# Mutating a helical minibinder against the thioesterase EntH

The target was the proofreading thioesterase EntH from Actinomycetes: MSHTDTPTNPDSFNPLDLATLNGRSGALCHRMGITFTEATPTRFTATMPVEGNTQPYGLLHGGASATLAETVGSALAMHLAGPNRIAVGININATHHRAATHGNITATATPIAYSRNTATCHISITDEDQNLICTATLLTNLRNSTPKPHQNR

The starting binder had 94 residues: SGGEQAQMELAKRIIRETIERYAAYAKQIAGDLDKELNLLAYLRGYLKILKGEVAEASGEDRRQLQELQARLEQVIADLEASVRRSERARAAAQ

A model of the two together, with the target as the first chain:
Amino acid sequence: MSHTDTPTNPDSFNPLDLATLNGRSGALCHRMGITFTEATPTRFTATMPVEGNTQPYGLLHGGASATLAETVGSALAMHLAGPNRIAVGININATHHRAATHGNITATATPIAYSRNTATCHISITDEDQNLICTATLLTNLRNSTPKPHQNR
Amino acid sequence: SGGEQAQMELAKRIIRETIERYAAYAKQIAGDLDKELNLLAYLRGYLKILKGEVAEASGEDRRQLQELQARLEQVIADLEASVRRSERARAAAQ
């Protein structure tokens, strides 16, 4: 008898192991140069280069910042969801405060609020001089996984 | 500051709930050696991180985090015992 009506992470993903996070972050993250540099139960951090992620005038694309924010926030939320649940994004709100033109930007996700069915994460993105580039809030629903995750699309 | 204290209290609650969630999961998967070994590896990694947080904390926060560390160590010990039972059961069936 199968006991496996449990987690949606069939690859036994360990969200606190940086090598695993970076090795399994997917094609978009690899294309954008997103690299996780810290993962703890209450904080996830990643970097991304401005180069390759610019809008037509050479400034960091606001959508690239939002993608970085969602990536880091989702990793934290998936950890908060735990082995029997998944985190499903509902809303991300990003506010752009400062242009970035070069170097790497750093996003740090921390929990704002966490309940049985929701997790809300704050993401702060800074440049190499610690200037605030973007802030974002990611709201997720924490729900029980189904036996066959590919069928929940 | 009040913001920093609120964040520490949220962090401690999240850590506590995470440990208990995985303790419950460990009981749910008892007898499934492969899942038990995966969880054990994860919890050992988590313990290393929690020990770092204890080392950086002070006062009442350190004391409370130490209690959480002790709870996680007990969950790991119980899981290690369950793994040994699962290994013996697999060997007996083969």
């Amino acid at each position: 008898m199968s006991h496996t009506d449990t987690p949606t992470n069939p690859d036994s993903f360990n969200p606190l192991d940086l090598a695993t996070l970076n090795g399994r972050s997917g094609a978009l993250c690899h294309r954008m140069g997103i690299t996780f540099t810290e993962a703890t139960p209450t904080r996830f951090t990643a970097t991304m280069p401005v180069e390759g992620n610019t809008q037509p005038y050479g400034l960091l694309h606001g959508g690239a910042s939002a993608t970085l924010a969602e990536t880091v926030g989702s990793a934290l939320a998936m950890h908060l969801a735990g082995p029997n649940r998944i985190a499903v994004g509902i809303n991300i709100n990003a506010t752009h405060h400062r242009a970035a033109t070069h170097g790497n930007i750093t996003a740090t996700a921390t929990p704002i609020a966490y309940s049985r069915n929701t997790a809300t994460c704050h993401i702060s993105i800074t440049d190499e001089d610690q200037n605030l580039i973007c802030t974002a809030t990611l709201l997720t629903n924490l729900r029980n996984s189904t036996p066959k995750p590919h069928q929940n699309r | 500051s009040g913001g920093e204290q609120a964040q520490m209290e949220l962090a401690k609650r999240i850590i506590r709930e995470t440990i208990e969630r995985y303790a419950a999961y460990a009981k749910q998967i008892a007898g499934d050696l492969d899942k038990e070994l995966n969880l054990l590896a994860y919890l050992r990694g988590y313990l290393k991180i929690l020990k770092g947080e204890v080392a950086e904390a002070s006062g009442e926060d350190r004391r409370q985090l130490q209690e959480l560390q002790a709870r996680l160590e007990q969950v790991i010990a119980d899981l290690e015992a369950s793994v040994r039972r699962s290994e013996r059961a697999r060997a007996a069936a083969q």

The site was largely made of loops and strands. The binder's first helix lay against target L80, P83 and the strand from P111 to Y114, while its second helix reached the target's N14–L16 loop, T40, P41 and H79. All structures and binding effects described here were computed, not measured, and may be mistaken.

Each round mutated the best binder so far, called the parent, and was compared with it. Residues are the binder's unless labelled as the target's.

## Round 1

Two mutations, E to D at position 17 and Y to A at position 46, left predicted binding essentially unchanged. In helix 1, D17 still packed against target Y114 and added a hydrogen bond to it. In helix 2, A46 lost the tyrosine's contacts with target L16 and P41. The effects may have cancelled or both been small, and neither mutation was kept.

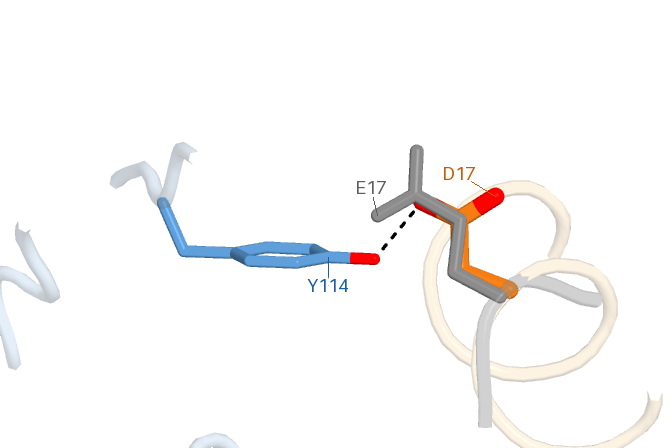
E to D at position 17 beside target Y114, with the old side chain gray, the new one orange and target residues blue. Dashes in these pictures mark polar contacts in a single prediction; only those that persist from model to model count as bonds in the text.

## Round 2

Changing I to M at position 14 reduced predicted binding. From helix 1, I14 had nestled among target T42, L80, P111 and Y114, whereas the variant could not be placed reliably on the target. Methionine is also hydrophobic, so the branched shape of isoleucine probably mattered. I14 stayed.

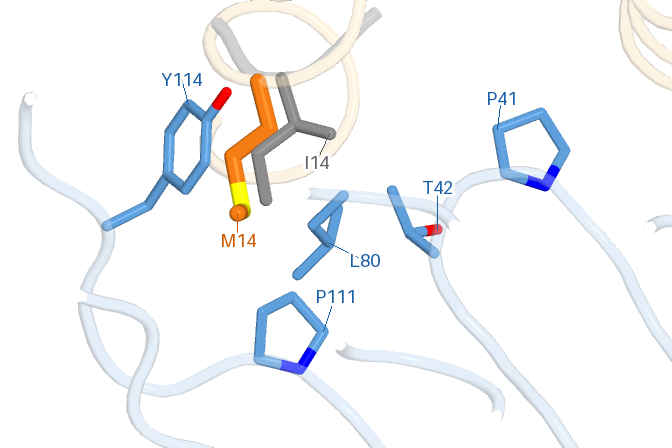
I to M at position 14, among target P41, T42, L80, P111 and Y114.

## Round 3

Predicted binding was about the same after R to E at position 21. In helix 1, R21 had hydrogen-bonded to target Y114 and the backbone of target L80 and packed on target P83, but lay near the like charge of target R85. E21 only grazed target P83 and R85, while I49 gained contact with target P41. Relief from repulsion may have offset the lost bonds. The parent was retained.

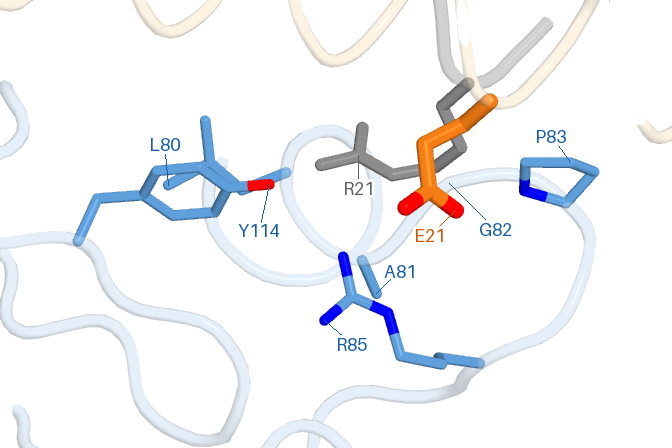
R to E at position 21, with target L80 to P83, R85 and Y114.

## Round 4

Y to I at position 46 made no appreciable difference to predicted binding. The ring had rested on target L16 and P41, but isoleucine merely brushed the former. The binder shifted, and I49 reached target P41, perhaps compensating. Y46 remained.

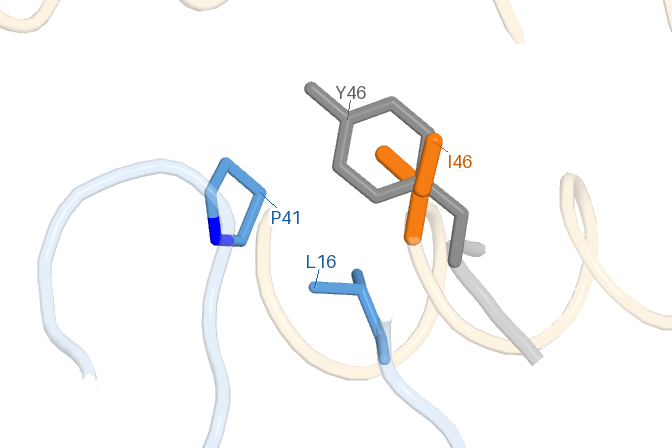
Y to I at position 46, near target L16 and P41.

## Round 5

With R to Y at position 21, predicted binding was reduced. The arginine's hydrogen bonds gave way to a complex too uncertain to interpret. Since glutamate had been tolerated, a poorly fitting ring seemed a likelier cause than the loss of positive charge. The mutation was dropped.

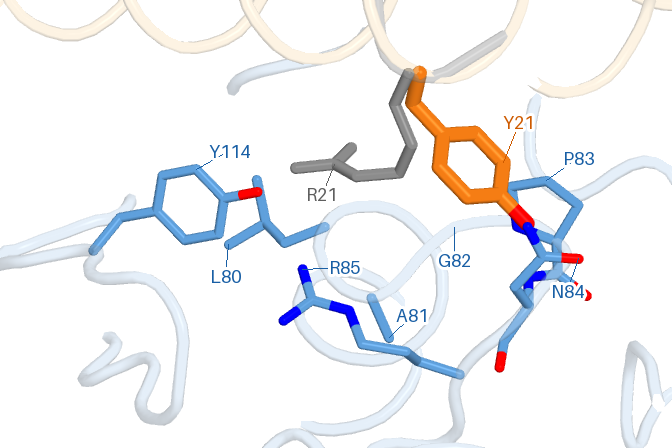
R to Y at position 21, with the variant laid onto the earlier design's pose beside target L80 to R85 and Y114.

## Round 6

I to Y at position 49 greatly improved predicted binding. In helix 2, I49 had packed against target L16 and T40. Y49 instead covered target T40 and P41 and hydrogen-bonded to target T42, suggesting that a ring with a hydroxyl tip suited this partly polar patch.

The binder moved, and I14 lost contact with target T42, R21 its bond to the backbone of target L80, and Y46 its contact with target L16. This variant became the parent.

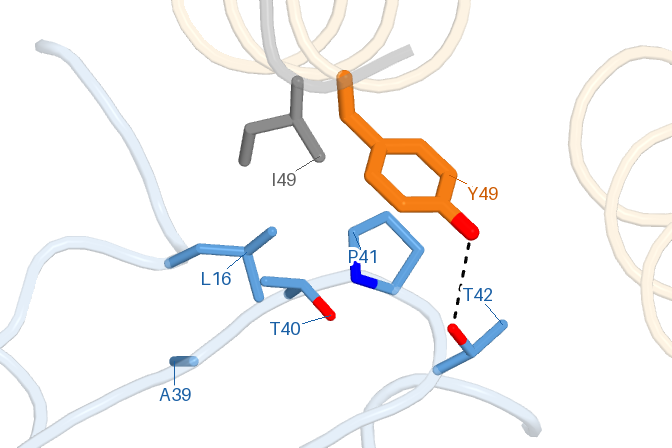
I to Y at position 49, with target L16 and A39 to T42.

## Round 7

Predicted binding fell with Y to L at position 49. Leucine preserved the packing on target T40 and P41 but could not hydrogen-bond to target T42. Elsewhere, Y42 traded packing on target H79 for target N14, and Y46 regained target L16. With both aliphatic residues trailing tyrosine, the hydroxyl probably contributed, although the ring could have too. Y49 was kept.

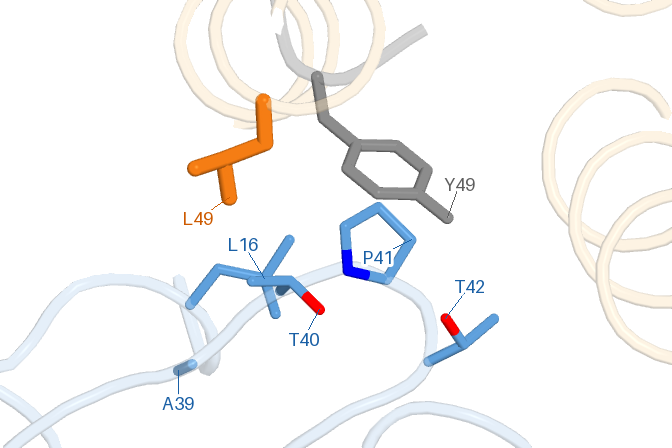
Y to L at position 49, with target L16 and A39 to T42.

## Round 8

I to A at position 14 sharply reduced predicted binding. Isoleucine had packed against target L80, P111 and Y114, and without it no dependable binding arrangement emerged. A lone methyl group presumably left this hydrophobic patch underfilled. The parent stood.

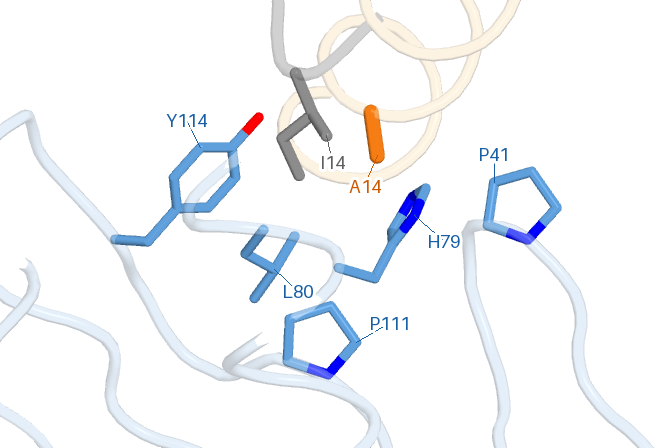
I to A at position 14, among target P41, H79, L80, P111 and Y114.

## Round 9

Combining R to Y at position 21 with Y to R at position 25 gave a large reduction in predicted binding. In the parent, R21 had bonded to target Y114 and lain against target R85, while Y25, one helical turn along, had packed on target P83 and N84. The variant's placement was uncertain. Y21 had already been unfavorable alone, so the share due to R25 was unclear. Both were discarded.

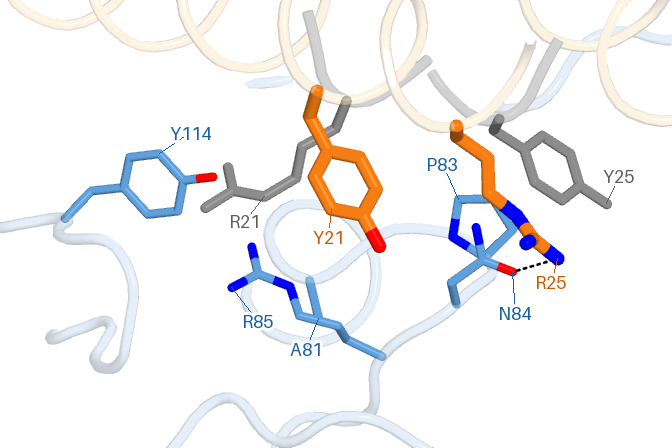
R to Y at position 21 and Y to R at position 25, with target A81, P83, N84, R85 and Y114.

## Round 10

After A to V at position 91, predicted binding was effectively unchanged. Neither residue, near the end of helix 3, made a stable contact with the target, which probably explained the indifference despite a shift in the binder's placement. The mutation was not carried forward.

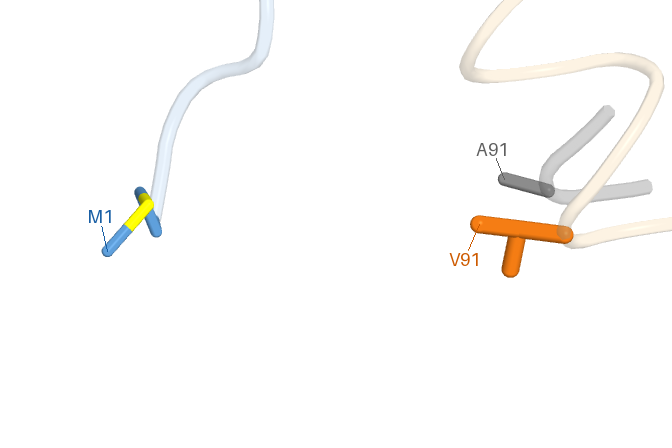
A to V at position 91, shown with target M1.

## Round 11

Together, A to K at position 11 and R to Q at position 21 improved predicted binding. In helix 1, A11 had made no lasting contact, and K11 only skimmed target T42. Q21 kept the hydrogen bond to target Y114 without placing a positive charge beside target R85, a combination that E21 had not achieved. This was a plausible explanation, but neither mutation was tested alone. Both entered the parent.

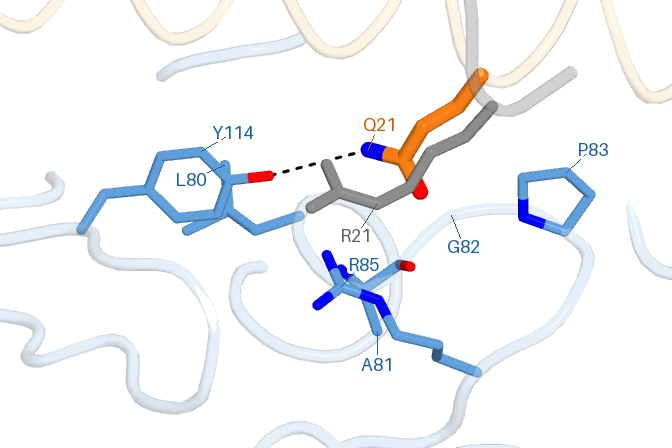
R to Q at position 21, with target L80 to P83, R85 and Y114.

## Round 12

Predicted binding was greatly reduced by R to L at position 13 together with I to Y at position 14. L13 lost the arginine's hydrogen bond to the backbone of target Y114 and hardly reached that residue. Y14 gave up target P111, packed on target P41, T42, L80 and Y114, and hydrogen-bonded to target H79 and the backbone of target P41. The added contacts thus did not rescue the pair. The lost bond, the bulkier ring or both could have been responsible, and neither mutation was kept.

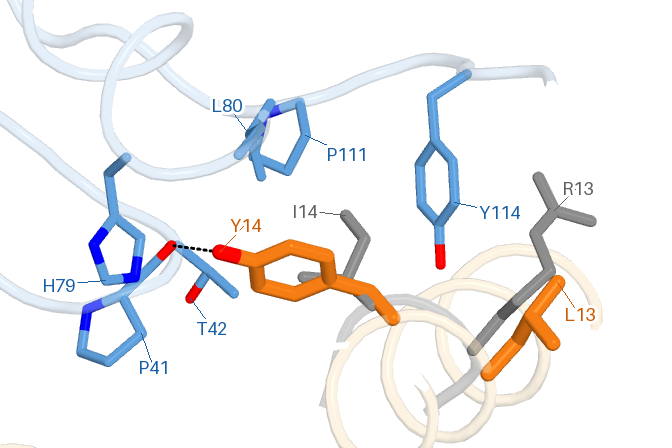
R to L at position 13 and I to Y at position 14, with target P41, T42, H79, L80, P111 and Y114.

## Round 13

Y to I at position 46, now in the newer parent, again left predicted binding about level. The side chain exchanged target P41 for target L16. Meanwhile, K11 packed on target T42, I14 reached target P41, and Q21 swapped its bond to target Y114 for packing on target P83. These trades apparently balanced, and the parent was retained.

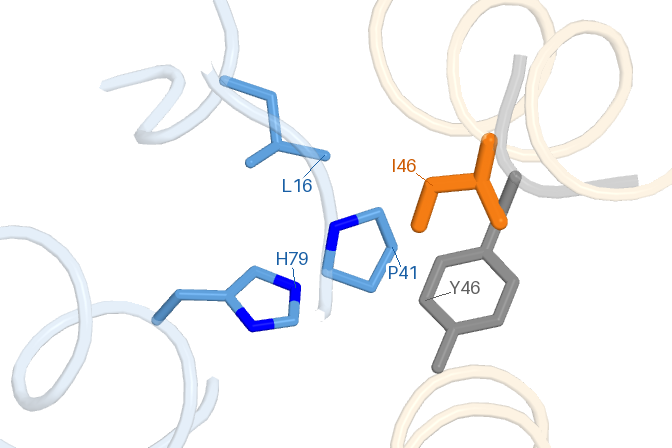
Y to I at position 46, near target L16, P41 and H79.

## Round 14

Y to D at position 25 caused a steep drop in predicted binding. Tyrosine had packed on target P83, whereas aspartate formed salt bridges with target R85 and R116, and the binder shifted. R13 and Y22 gained hydrogen bonds to the backbone of target I112 and H79, respectively, and Q21 met target R116. However, L10 lost target P111 and I112, and I14 lost target L80. The new polar contacts seemingly could not replace this hydrophobic packing, so Y25 stayed.

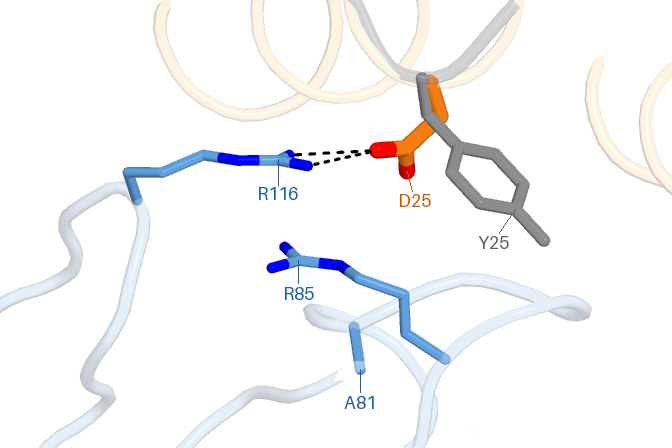
Y to D at position 25, with the old binder laid onto the new pose beside target A81, R85 and R116.

## Round 15

G to M at position 45 improved predicted binding. Glycine had made no persistent contact from helix 2, whereas methionine packed against target L16. It probably covered exposed hydrophobic surface, and may also have steadied the helix, since glycine is a poor helix former. The mutation was kept.

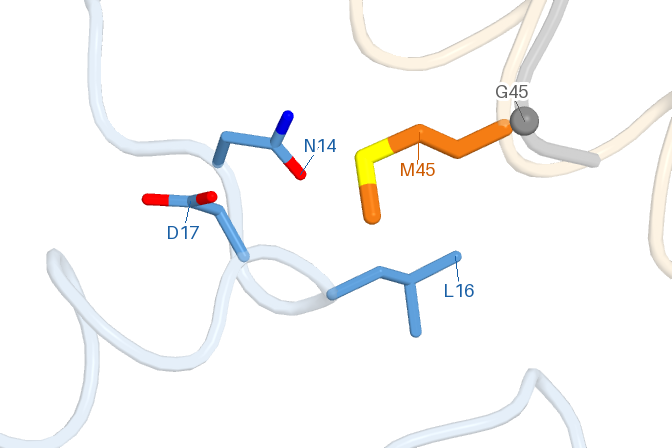
G to M at position 45, beside target N14, L16 and D17.

## The final design

The best design came from round 15: SGGEQAQMELKKRIIRETIEQYAAYAKQIAGDLDKELNLLAYLRMYLKYLKGEVAEASGEDRRQLQELQARLEQVIADLEASVRRSERARAAAQ

It differed from the start by K11, Q21, M45 and Y49. Its predicted binding was much improved, and its interface was modelled with confidence.

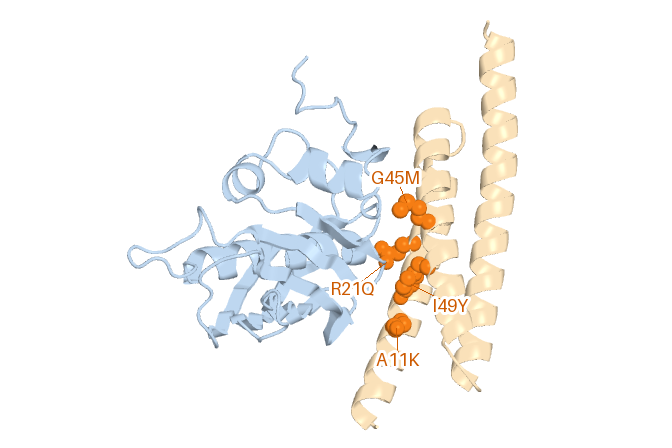
The final complex, with the target pale blue, the binder pale orange and side chains that differ from the start as orange spheres.

## What the predictions favored

On helix 1, the predictions favored hydrophobic packing by L10 and I14 on target L80 and the strand from P111 to Y114. Isoleucine was preferred to methionine or alanine at position 14. R13 bonded to the backbone of target Y114, and neutral Q21 to the same residue, although Q21 was only tested alongside K11. The rings of Y22 and Y25 covered target P83.

On helix 2, the largest predicted gain came from tyrosine at position 49, packing on target T40 and P41 and bonding to target T42. Position 45 favored hydrophobic methionine against target L16, while position 46 was tolerant. Y42 spanned the target's N14–L16 loop and H79. Like Y42, the polar contacts of Q28 with target N84 and K35 with target D11 were never tested by mutation.

The predictions argued against tyrosine at position 21, replacing R13 and I14 with leucine and tyrosine, and trading the ring at position 25 for salt bridges.